Nanobody variants against a bacterial toxin

Target, a bacterial toxin or one domain of it: MKYEWDSEKNEWLKEERGISFEKILFHLARGDVWKLTDHPDQENYPGQRIYFVVVEDYIYLVPHVVEKDDIFLKTIIPSRKATQAYKKEQEG

Starting nanobody (VHH): QVQLVESGGGLVQPGGSLRLSCAASGFFSSGDLGTWVRQAPGKGPEWIAVIFSGGIIYRTDSTKGRFTISRDNAKNTLYLQMTSLKPEDTALYYCAKFNLLRGKLTYRGPGTQVTVSS

Predicted structure:
């Protein structure tokens, strides 16, 4: 199994959002995953899934595709809505 | 339930070397992110290194390149090669794995103690 991403997208994410796919994999390895879901629009994005990754108490959505044991990471999206939901769940 | 078992720790003099091993009682698959974590007395956990089947993803700056994570996929075993050991490396060392397909962390075993003292 391999992981892949677009190197130009990764550089854009570093510059524009201060985040990288390497940092995401580090947090995944720590188990800093709130949840893993199918993409909500399976009609337009069949087989795509989303990690909800916790980075410094903030939730990043990481859409990815799985093909023949390979994982392609598409992007990293900071989510205020998911962060609010995550924090409410932590309160119980 | 898969269990991880660490081994290879012990008492070593400063400047010495050790090789830590992590074996799964069930299996350790190529789809896992493998990691080594250490915890010294009175300190929180420190993630040392992360590996995936395609290579090393992360190394902590605190070890200044003295520690190398590797894995043997045929034996389903994760390794941490430690060189030029210093007293500040004294800690309990654990392995863990995270499966990318399942999105699941397998917690570490009891760990293996590394003590660096003259």
């Amino acid at each position: 199994m391999k992981y892949e991403w677009d190197s130009e997208k990764n550089e854009w994410l570093k510059e524009e959002r201060g985040i990288s796919f390497e940092k995401i994999l580090f947090h995944l390895a720590r188990g800093d995953v709130w949840k893993l879901t199918d993409h909500p629009d399976q009609e337009n994005y069949p087989g795509q899934r989303i990690y909800f990754v916790v980075v410094e108490d903030y939730i990043y959505l990481v859409p990815h595709v799985v093909e023949k044991d390979d994982i392609f990471l598409k992007t990293i999206i900071p989510s205020r809505k998911a962060t609010q939901a995550y924090k409410k769940e932590q309160e119980g | 339930q898969v269990q991880l078992v660490e081994s290879g720790g012990g008492l070593v003099q400063p400047g010495g070397s050790l090789r830590l091993s992590c074996a799964a009682s069930g299996f350790f698959s190529s789809g896992d992110l493998g990691t080594w974590v250490r915890q010294a007395p009175g300190k929180g956990p420190e993630w040392i290194a992360v590996i995936f089947s395609g290579g090393i993803i992360y190394r902590t700056d605190s070890t200044k390149g003295r520690f190398t994570i590797s894995r043997d996929n045929a034996k389903n075993t994760l390794y941490l090669q430690m060189t030029s050991l210093k007293p500040e490396d004294t800690a309990l060392y654990y392995c863990a794995k995270f499966n990318l397909l399942r999105g699941k962390l397998t917690y570490r075993g009891p760990g293996t103690q590394v003590t660096v003292s003259s």

Residues are numbered sequentially along each chain, without an antibody numbering scheme. All structures and binding changes here were predicted by a computational model, and none was observed experimentally.

The site centred on a target helix carrying Leu25, Phe26, Leu28, Ala29 and Arg30. Nearby lay the N-terminal segment, Met1 to Tyr3, a loop with Gly31 and Val33, and strands bearing Arg49, Tyr51, Val66 and Ile71. The starting binder covered the helix with Leu33 of CDR1, framework Trp47, Val50, Ile57 and Tyr58 of CDR2, and Phe98 of CDR3. Its Phe52 and Ser53 met the N-terminal segment, while its Leu100 and Leu101 lay against the strands. Every edit below was made in the binder.

1. Leu33→Lys made predicted binding far weaker than for the starting design. The leucine had rested on target Leu28 and Ala29, and the model could not place the mutant with confidence. A charged amine was probably costly to bury against this nonpolar stretch of helix. The start remained the best design so far.

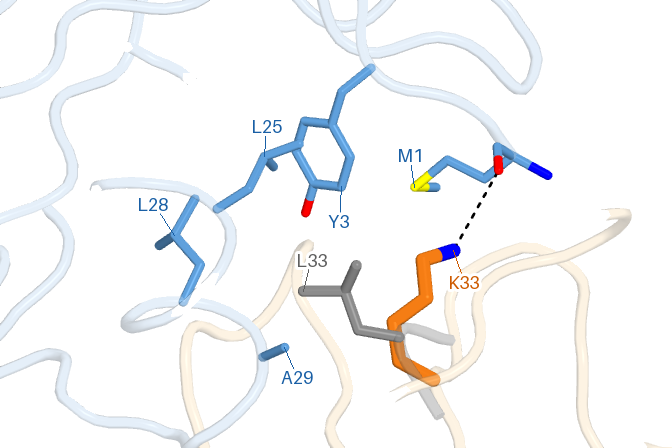
Leu33→Lys near target Leu25, Leu28 and Ala29, with the old side chain in gray, the new one in orange and target residues in blue. These views use one predicted model apiece and draw its polar contacts as dashes; the text goes by what most predictions agree on, which may be fewer bonds.

2. With Phe98→Trp, the nanobody was much less likely to bind, by the model. Phe98 had fitted against target Leu28, Gly31 and Val33, where the helix runs into a loop. No reliable complex emerged with tryptophan, whose larger ring system may have been hard to accommodate there. The edit was dropped.

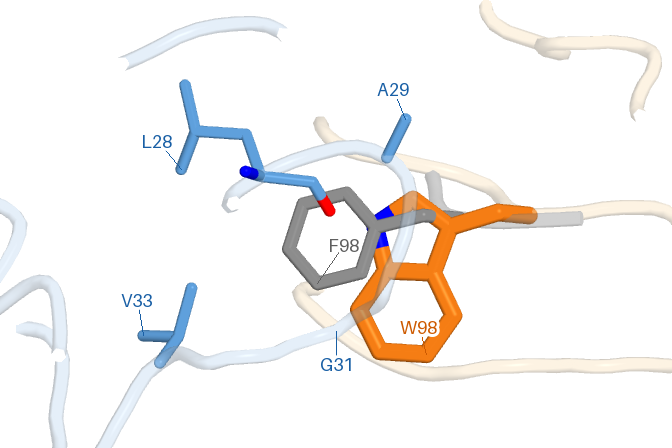
Phe98→Trp beside target Leu28, Ala29, Gly31 and Val33.

3. Ser30→Val, Val50→Leu and Phe52→Met together had a strongly negative predicted effect. Ser30 had only grazed target Met1, Val50 had sat on target Ala29, and Phe52 had covered the target's Met1, Lys2 and Tyr3. The mutant's placement was uncertain and no single edit could be blamed, so the start was retained.

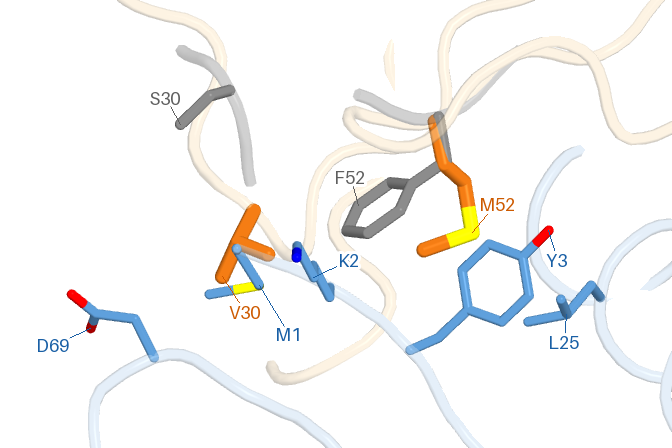
Phe52→Met and Ser30→Val, overlaid on the earlier pose, near target Met1, Lys2 and Tyr3.

4. Phe52→Arg strengthened predicted binding. The phenylalanine's contacts with target Met1, Lys2 and Tyr3 gave way to arginine packing against target Trp5, and binder Leu33 gained contact with target Leu25. Arginine can lie against an aromatic ring while keeping its charge partly hydrated, which may have suited this edge of the site. This mutant became the best design so far.

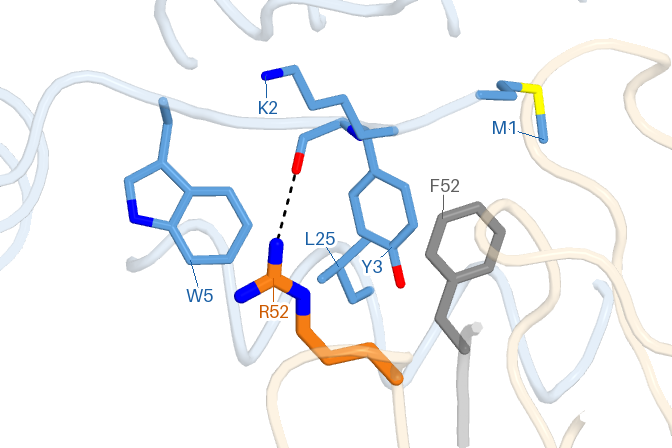
Phe52→Arg with target Met1, Lys2, Tyr3, Trp5 and Leu25.

5. After Leu33→Tyr, Arg52→His and Tyr58→Thr, the modelled interface deteriorated sharply. Leu33 had touched target Leu25 and Ala29, Arg52 target Trp5, and Tyr58 target Phe26. The model found no convincing way to dock the mutant. Crowding at position 33 or lost packing at the other two could each have contributed, and none of the edits was kept.

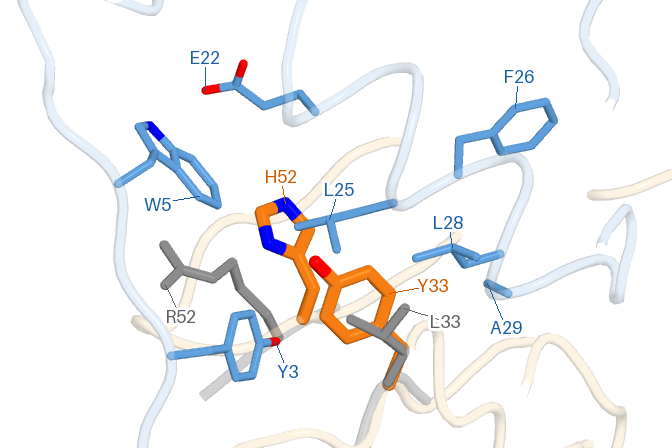
Leu33→Tyr and Arg52→His, superposed on the earlier pose, near target Trp5, Leu25 and Ala29.

6. Ser29→Phe, Leu33→Val and Leu100→Ile left predicted binding much weaker. Binder Ser29 had made no lasting contact, but Leu33 had lain on the target helix, and Leu100 had packed against target Leu25 and Ile71 while its backbone hydrogen-bonded to target Arg49 and Tyr51. Valine and isoleucine branch closer to the backbone than leucine and may have fitted poorly, though without a dependable structure this was only a guess. The mutant was set aside.

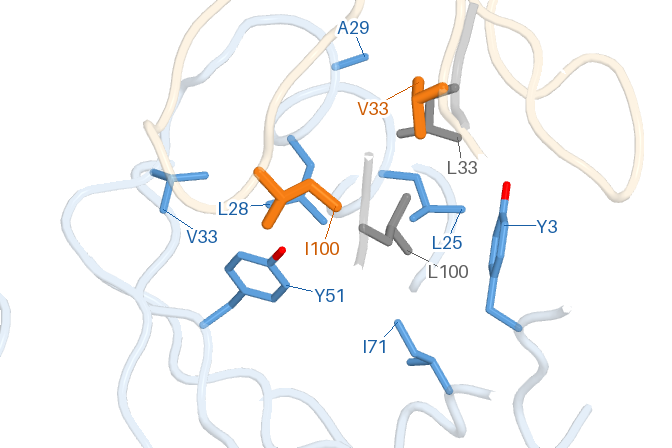
Leu100→Ile and Leu33→Val, overlaid on the earlier pose, near target Leu25, Ala29, Tyr51 and Ile71.

7. The mutant with Ile57→Lys, Tyr58→Trp and Phe98→Val was far less likely to bind, by the model. The original residues had all covered the helix: Ile57 at target Leu25, Tyr58 at target Phe26, and Phe98 at target Leu28 and Ala29 and the nearby Val33. Adding a charge, enlarging one ring and removing another plausibly spoiled this hydrophobic fit. No bound arrangement was trustworthy, and the edits were discarded.

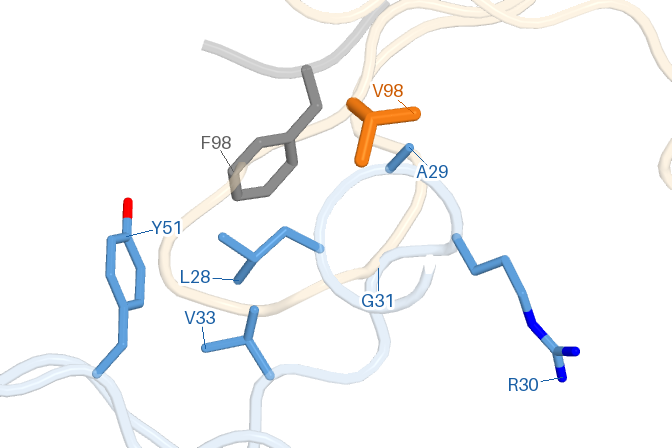
Phe98→Val, placed on the earlier pose, beside target Leu28, Ala29 and Val33.

8. For Leu101→Lys, the predicted effect was strongly negative. Leu101 had leaned on target Val66 and Ile71, with a hydrogen bond from its backbone to target Arg49. Lysine could in principle make the same backbone bond, so the mutant's lack of a settled position more likely reflected a charge placed against nonpolar strand residues. Leucine stayed.

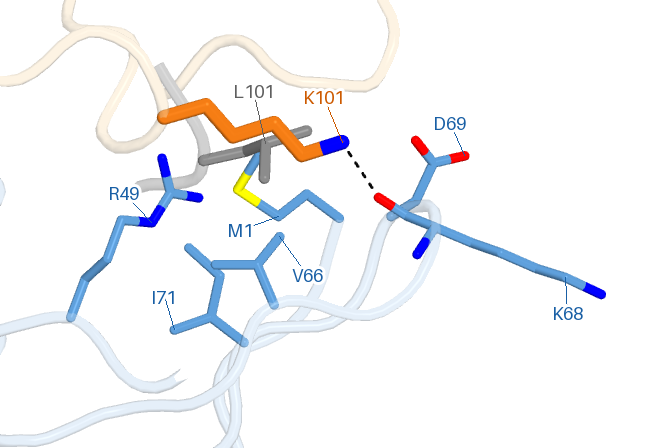
Leu101→Lys near target Arg49, Val66, Lys68, Asp69 and Ile71.

9. Pairing Leu33→Val with Tyr58→Arg weakened predicted binding greatly. Leu33 had contacted target Leu25 and Ala29, and Tyr58 had lain against target Phe26. The model could not seat this mutant reliably. A shorter reach at 33 and the loss of an aromatic pairing at 58 were both possible causes, and neither edit was carried forward.

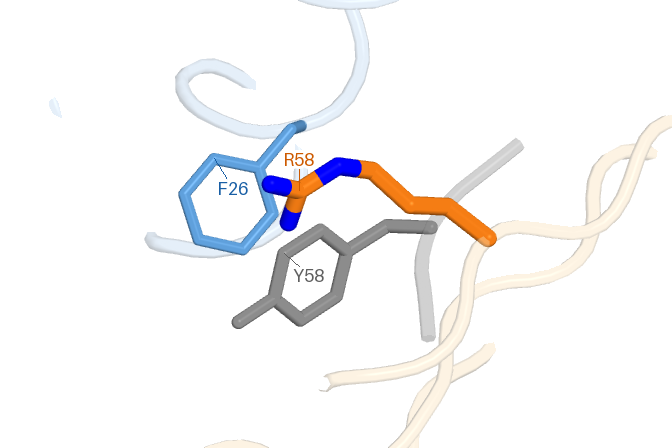
Tyr58→Arg, superposed on the earlier pose, beside target Phe26.

10. With Asn99→Asp and Leu100→Phe, the modelled interface improved. Position 99 only brushed target Tyr51 before and after. Leu100 had packed against target Leu25 and Ile71, whereas Phe100 nestled among target Tyr3, Leu28, Tyr51, His64, Ile71 and Leu73 and kept the backbone hydrogen bonds to Arg49 and Tyr51. Binder Leu101 lost its contact with target Ile71. Better filling of a largely hydrophobic pocket was the likeliest explanation, although the edits were not tested separately. Both joined Arg52 in the best design so far.

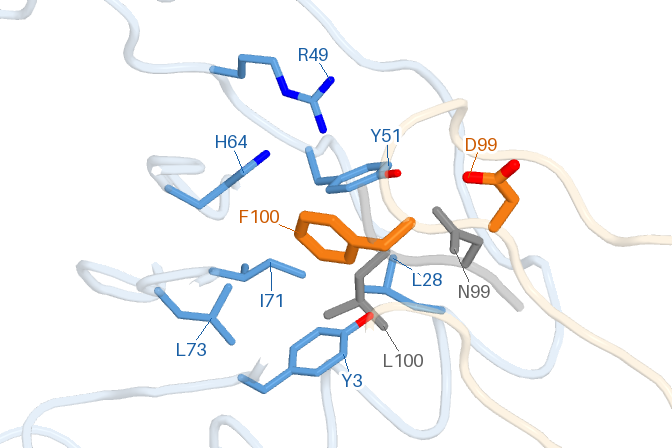
Leu100→Phe and Asn99→Asp with target Tyr3, Leu28, Tyr51, His64, Ile71 and Leu73.

11. Gly31→Tyr, Arg52→Ser and Gly103→Ala made the nanobody more likely to bind, by the model. Binder position 31 kept its backbone hydrogen bond to target Tyr3. Arg52 had by now been packing against Tyr3 and bonding to its backbone, and serine retained only the packing. Ala103 preserved the glycine's backbone bond to target Tyr51 and added packing against target Leu36 and Tyr51. The new methyl group may have filled a small gap, but its share of the gain was not isolated. All three edits were carried into the best design so far.

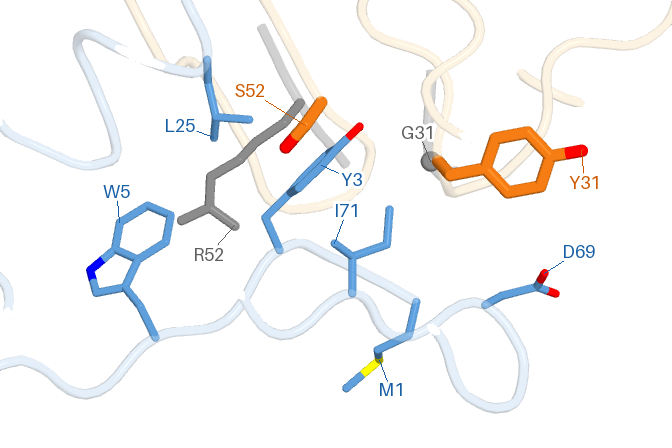
Gly31→Tyr and Arg52→Ser near target Met1, Tyr3 and Trp5.

12. Phe100→Tyr gave far weaker predicted binding. The ring lost its packing against target Tyr3, Leu28, Tyr51, His64 and Leu73, touching only Val66 and Ile71, and the backbone bond to target Arg49 disappeared. Among other shifts, binder Leu101 lost target Val66 and binder Ala103 lost its bond to target Tyr51. The pocket apparently had no room or partner for the added hydroxyl, so Phe100 was kept.

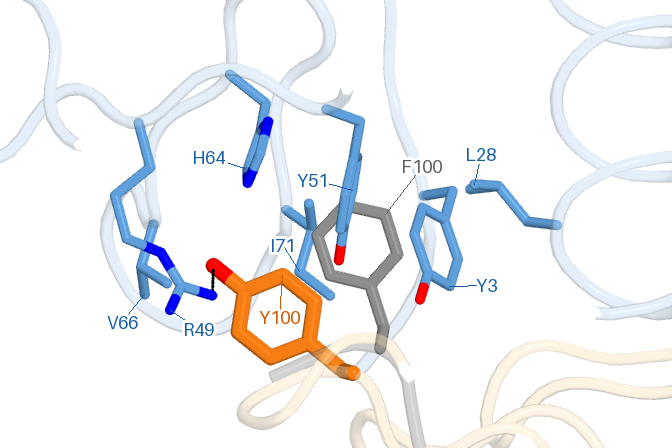
Phe100→Tyr with target Tyr3, Leu28, Tyr51, His64, Val66 and Ile71.

13. On changing Ala103→Trp, the modelled interface deteriorated severely. Alanine had sat against target Leu36 and Tyr51, close enough for its backbone to bond to the latter. The mutant had no well-defined bound position, which suggested that a space suited to glycine or alanine could not take an indole. The edit was rejected.

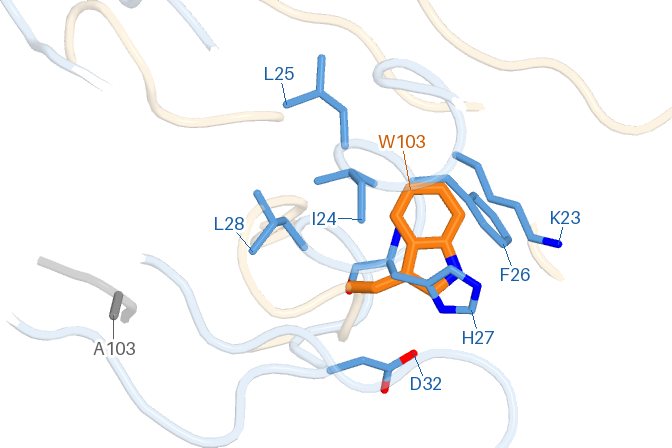
Ala103→Trp, overlaid on the earlier pose, with target Lys23 to Leu28 and Asp32.

14. Tyr31→Phe, Leu33→Met and Phe98→Leu had a large negative predicted effect. Tyr31 had bonded through its backbone to target Tyr3, Leu33 had packed against target Tyr3, Leu25 and Ala29, and Phe98 against target Leu28, Ala29, Val33 and Tyr51. All the replacements were hydrophobic, yet no credible complex resulted, hinting that shape mattered as well. The responsible edit was unknown, and none was kept.

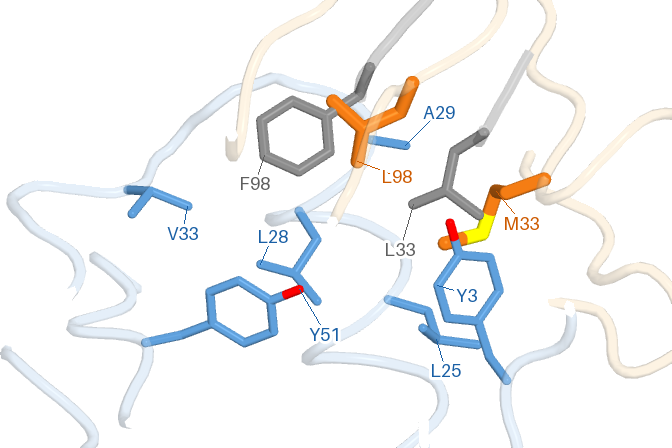
Phe98→Leu and Leu33→Met near target Tyr3, Leu25, Leu28, Ala29 and Val33.

15. Gly54→Asp with Phe98→Tyr weakened predicted binding. Gly54 had scarcely reached target Met1 and Lys2, while Asp54 packed against Lys2 and bonded to the backbone of target Tyr3. Tyr98 kept target Leu28 and Ala29 but traded packing against Val33 and Tyr51 for a hydrogen bond to Tyr51. Elsewhere in CDR2, Ile56 gained target Tyr3 and Trp5, Tyr58 gained target Glu22, and Ile57 lost target Leu25. These mixed changes did not clearly explain the result, and the mutant was not adopted.

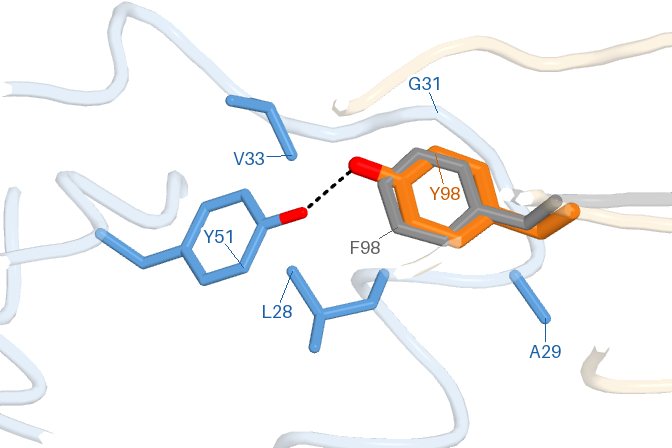
Phe98→Tyr beside target Leu28, Ala29, Val33 and Tyr51.

16. Phe98→Tyr alone left predicted binding about unchanged. Tyrosine kept the packing against target Leu28, Ala29, Val33 and Tyr51 and added a hydrogen bond to Tyr51, while binder Ala103 lost its own bond to that residue. The gain and loss may have cancelled. The comparison also pointed to Asp54, at least alongside Tyr98, as the liability in the previous mutant. The best design so far kept Phe98.

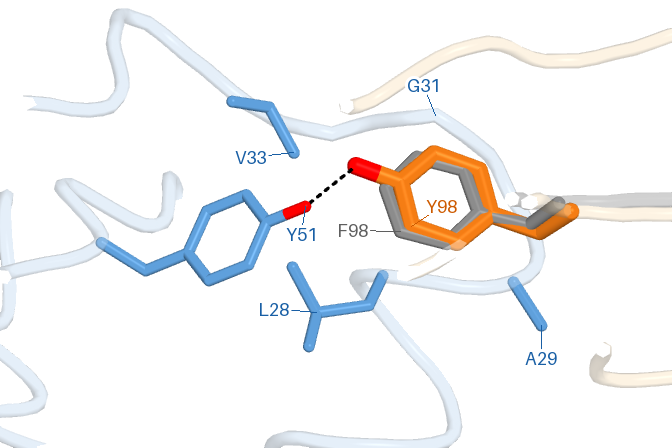
Phe98→Tyr with target Leu28, Ala29, Gly31, Val33 and Tyr51.

17. With Ser30→Met, Thr35→Asn and Phe98→Trp, the nanobody was much less likely to bind, by the model. Met30 still touched target Met1 but lacked the serine's hydrogen bond to its backbone. Asn35 packed against target Ala29, which threonine had only skimmed, and Trp98 added target Gly31 to the phenylalanine's contacts. Binder Ala103 again lost its bond to target Tyr51. Lost hydrogen bonds may have outweighed the extra packing, and mutant 2 made tryptophan a suspect, but the edits were not separated here. All were dropped.

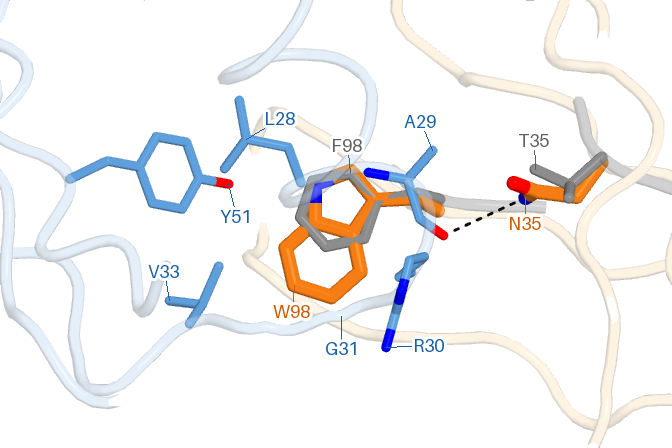
Phe98→Trp and Thr35→Asn near target Leu28, Ala29, Gly31, Val33 and Tyr51.

18. Tyr58→Trp, Phe100→Tyr and Ala103→Arg made predicted binding far weaker. Tyr58 had rested on target Phe26, Phe100 had filled the pocket beside target Tyr51, and Ala103 had met target Leu36 and Tyr51. The mutant could not be positioned with any certainty. Tyr100 had been damaging alone and may have sufficed, with the bulk of Arg103 a further possible cost. The edits were not kept.

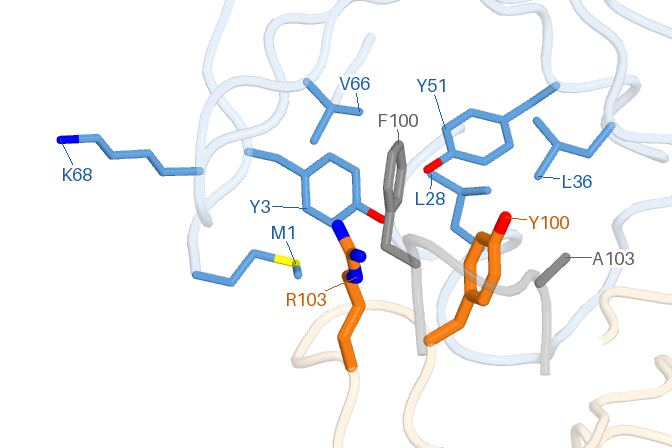
Phe100→Tyr and Ala103→Arg near target Tyr3, Leu28, Leu36, Tyr51 and Val66.

The best design overall was mutant 11, whose predicted binding was far stronger than that of the start and whose interface was modelled with confidence. It differed from the start by Gly31→Tyr, Phe52→Ser, Asn99→Asp, Leu100→Phe and Gly103→Ala.

Final sequence: QVQLVESGGGLVQPGGSLRLSCAASGFFSSYDLGTWVRQAPGKGPEWIAVISSGGIIYRTDSTKGRFTISRDNAKNTLYLQMTSLKPEDTALYYCAKFDFLRAKLTYRGPGTQVTVSS

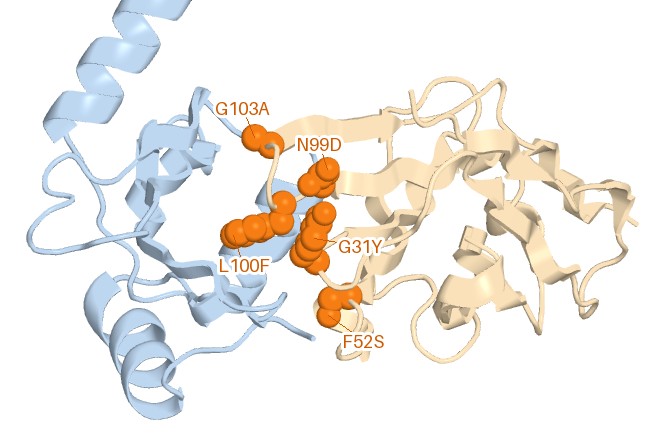
The whole final complex, with the target in pale blue, the binder in pale orange and the side chains that differ from the start as orange spheres.

The predictions favored a binder that laid closely fitting hydrophobic side chains over the target helix and held CDR3 against the strands, with backbone hydrogen bonds from positions 100, 101 and 103 to target Arg49 and Tyr51. In CDR3 they favored phenylalanine at 100 for the pocket lined by target Tyr3, Leu28, Tyr51, His64, Ile71 and Leu73, leucine at 101 against target Val66, a small residue such as alanine at 103, and phenylalanine or tyrosine at 98. Over the helix, the best design kept binder Leu33, Trp47, Val50, Ile57 and Tyr58, although only Leu33 was edited alone and Trp47 was never varied. Along the target's N-terminal segment, polar residues were accommodated: arginine was preferred to phenylalanine at 52, and the best design had serines at 30, 52 and 53.

The predictions disfavored lysine at the nonpolar contacts of binder positions 33 and 101, tryptophan at 98 or 103, tyrosine at 100 and probably aspartate at 54. Added contacts did not reliably strengthen predicted binding, particularly when they came at the expense of CDR3's backbone hydrogen bonds.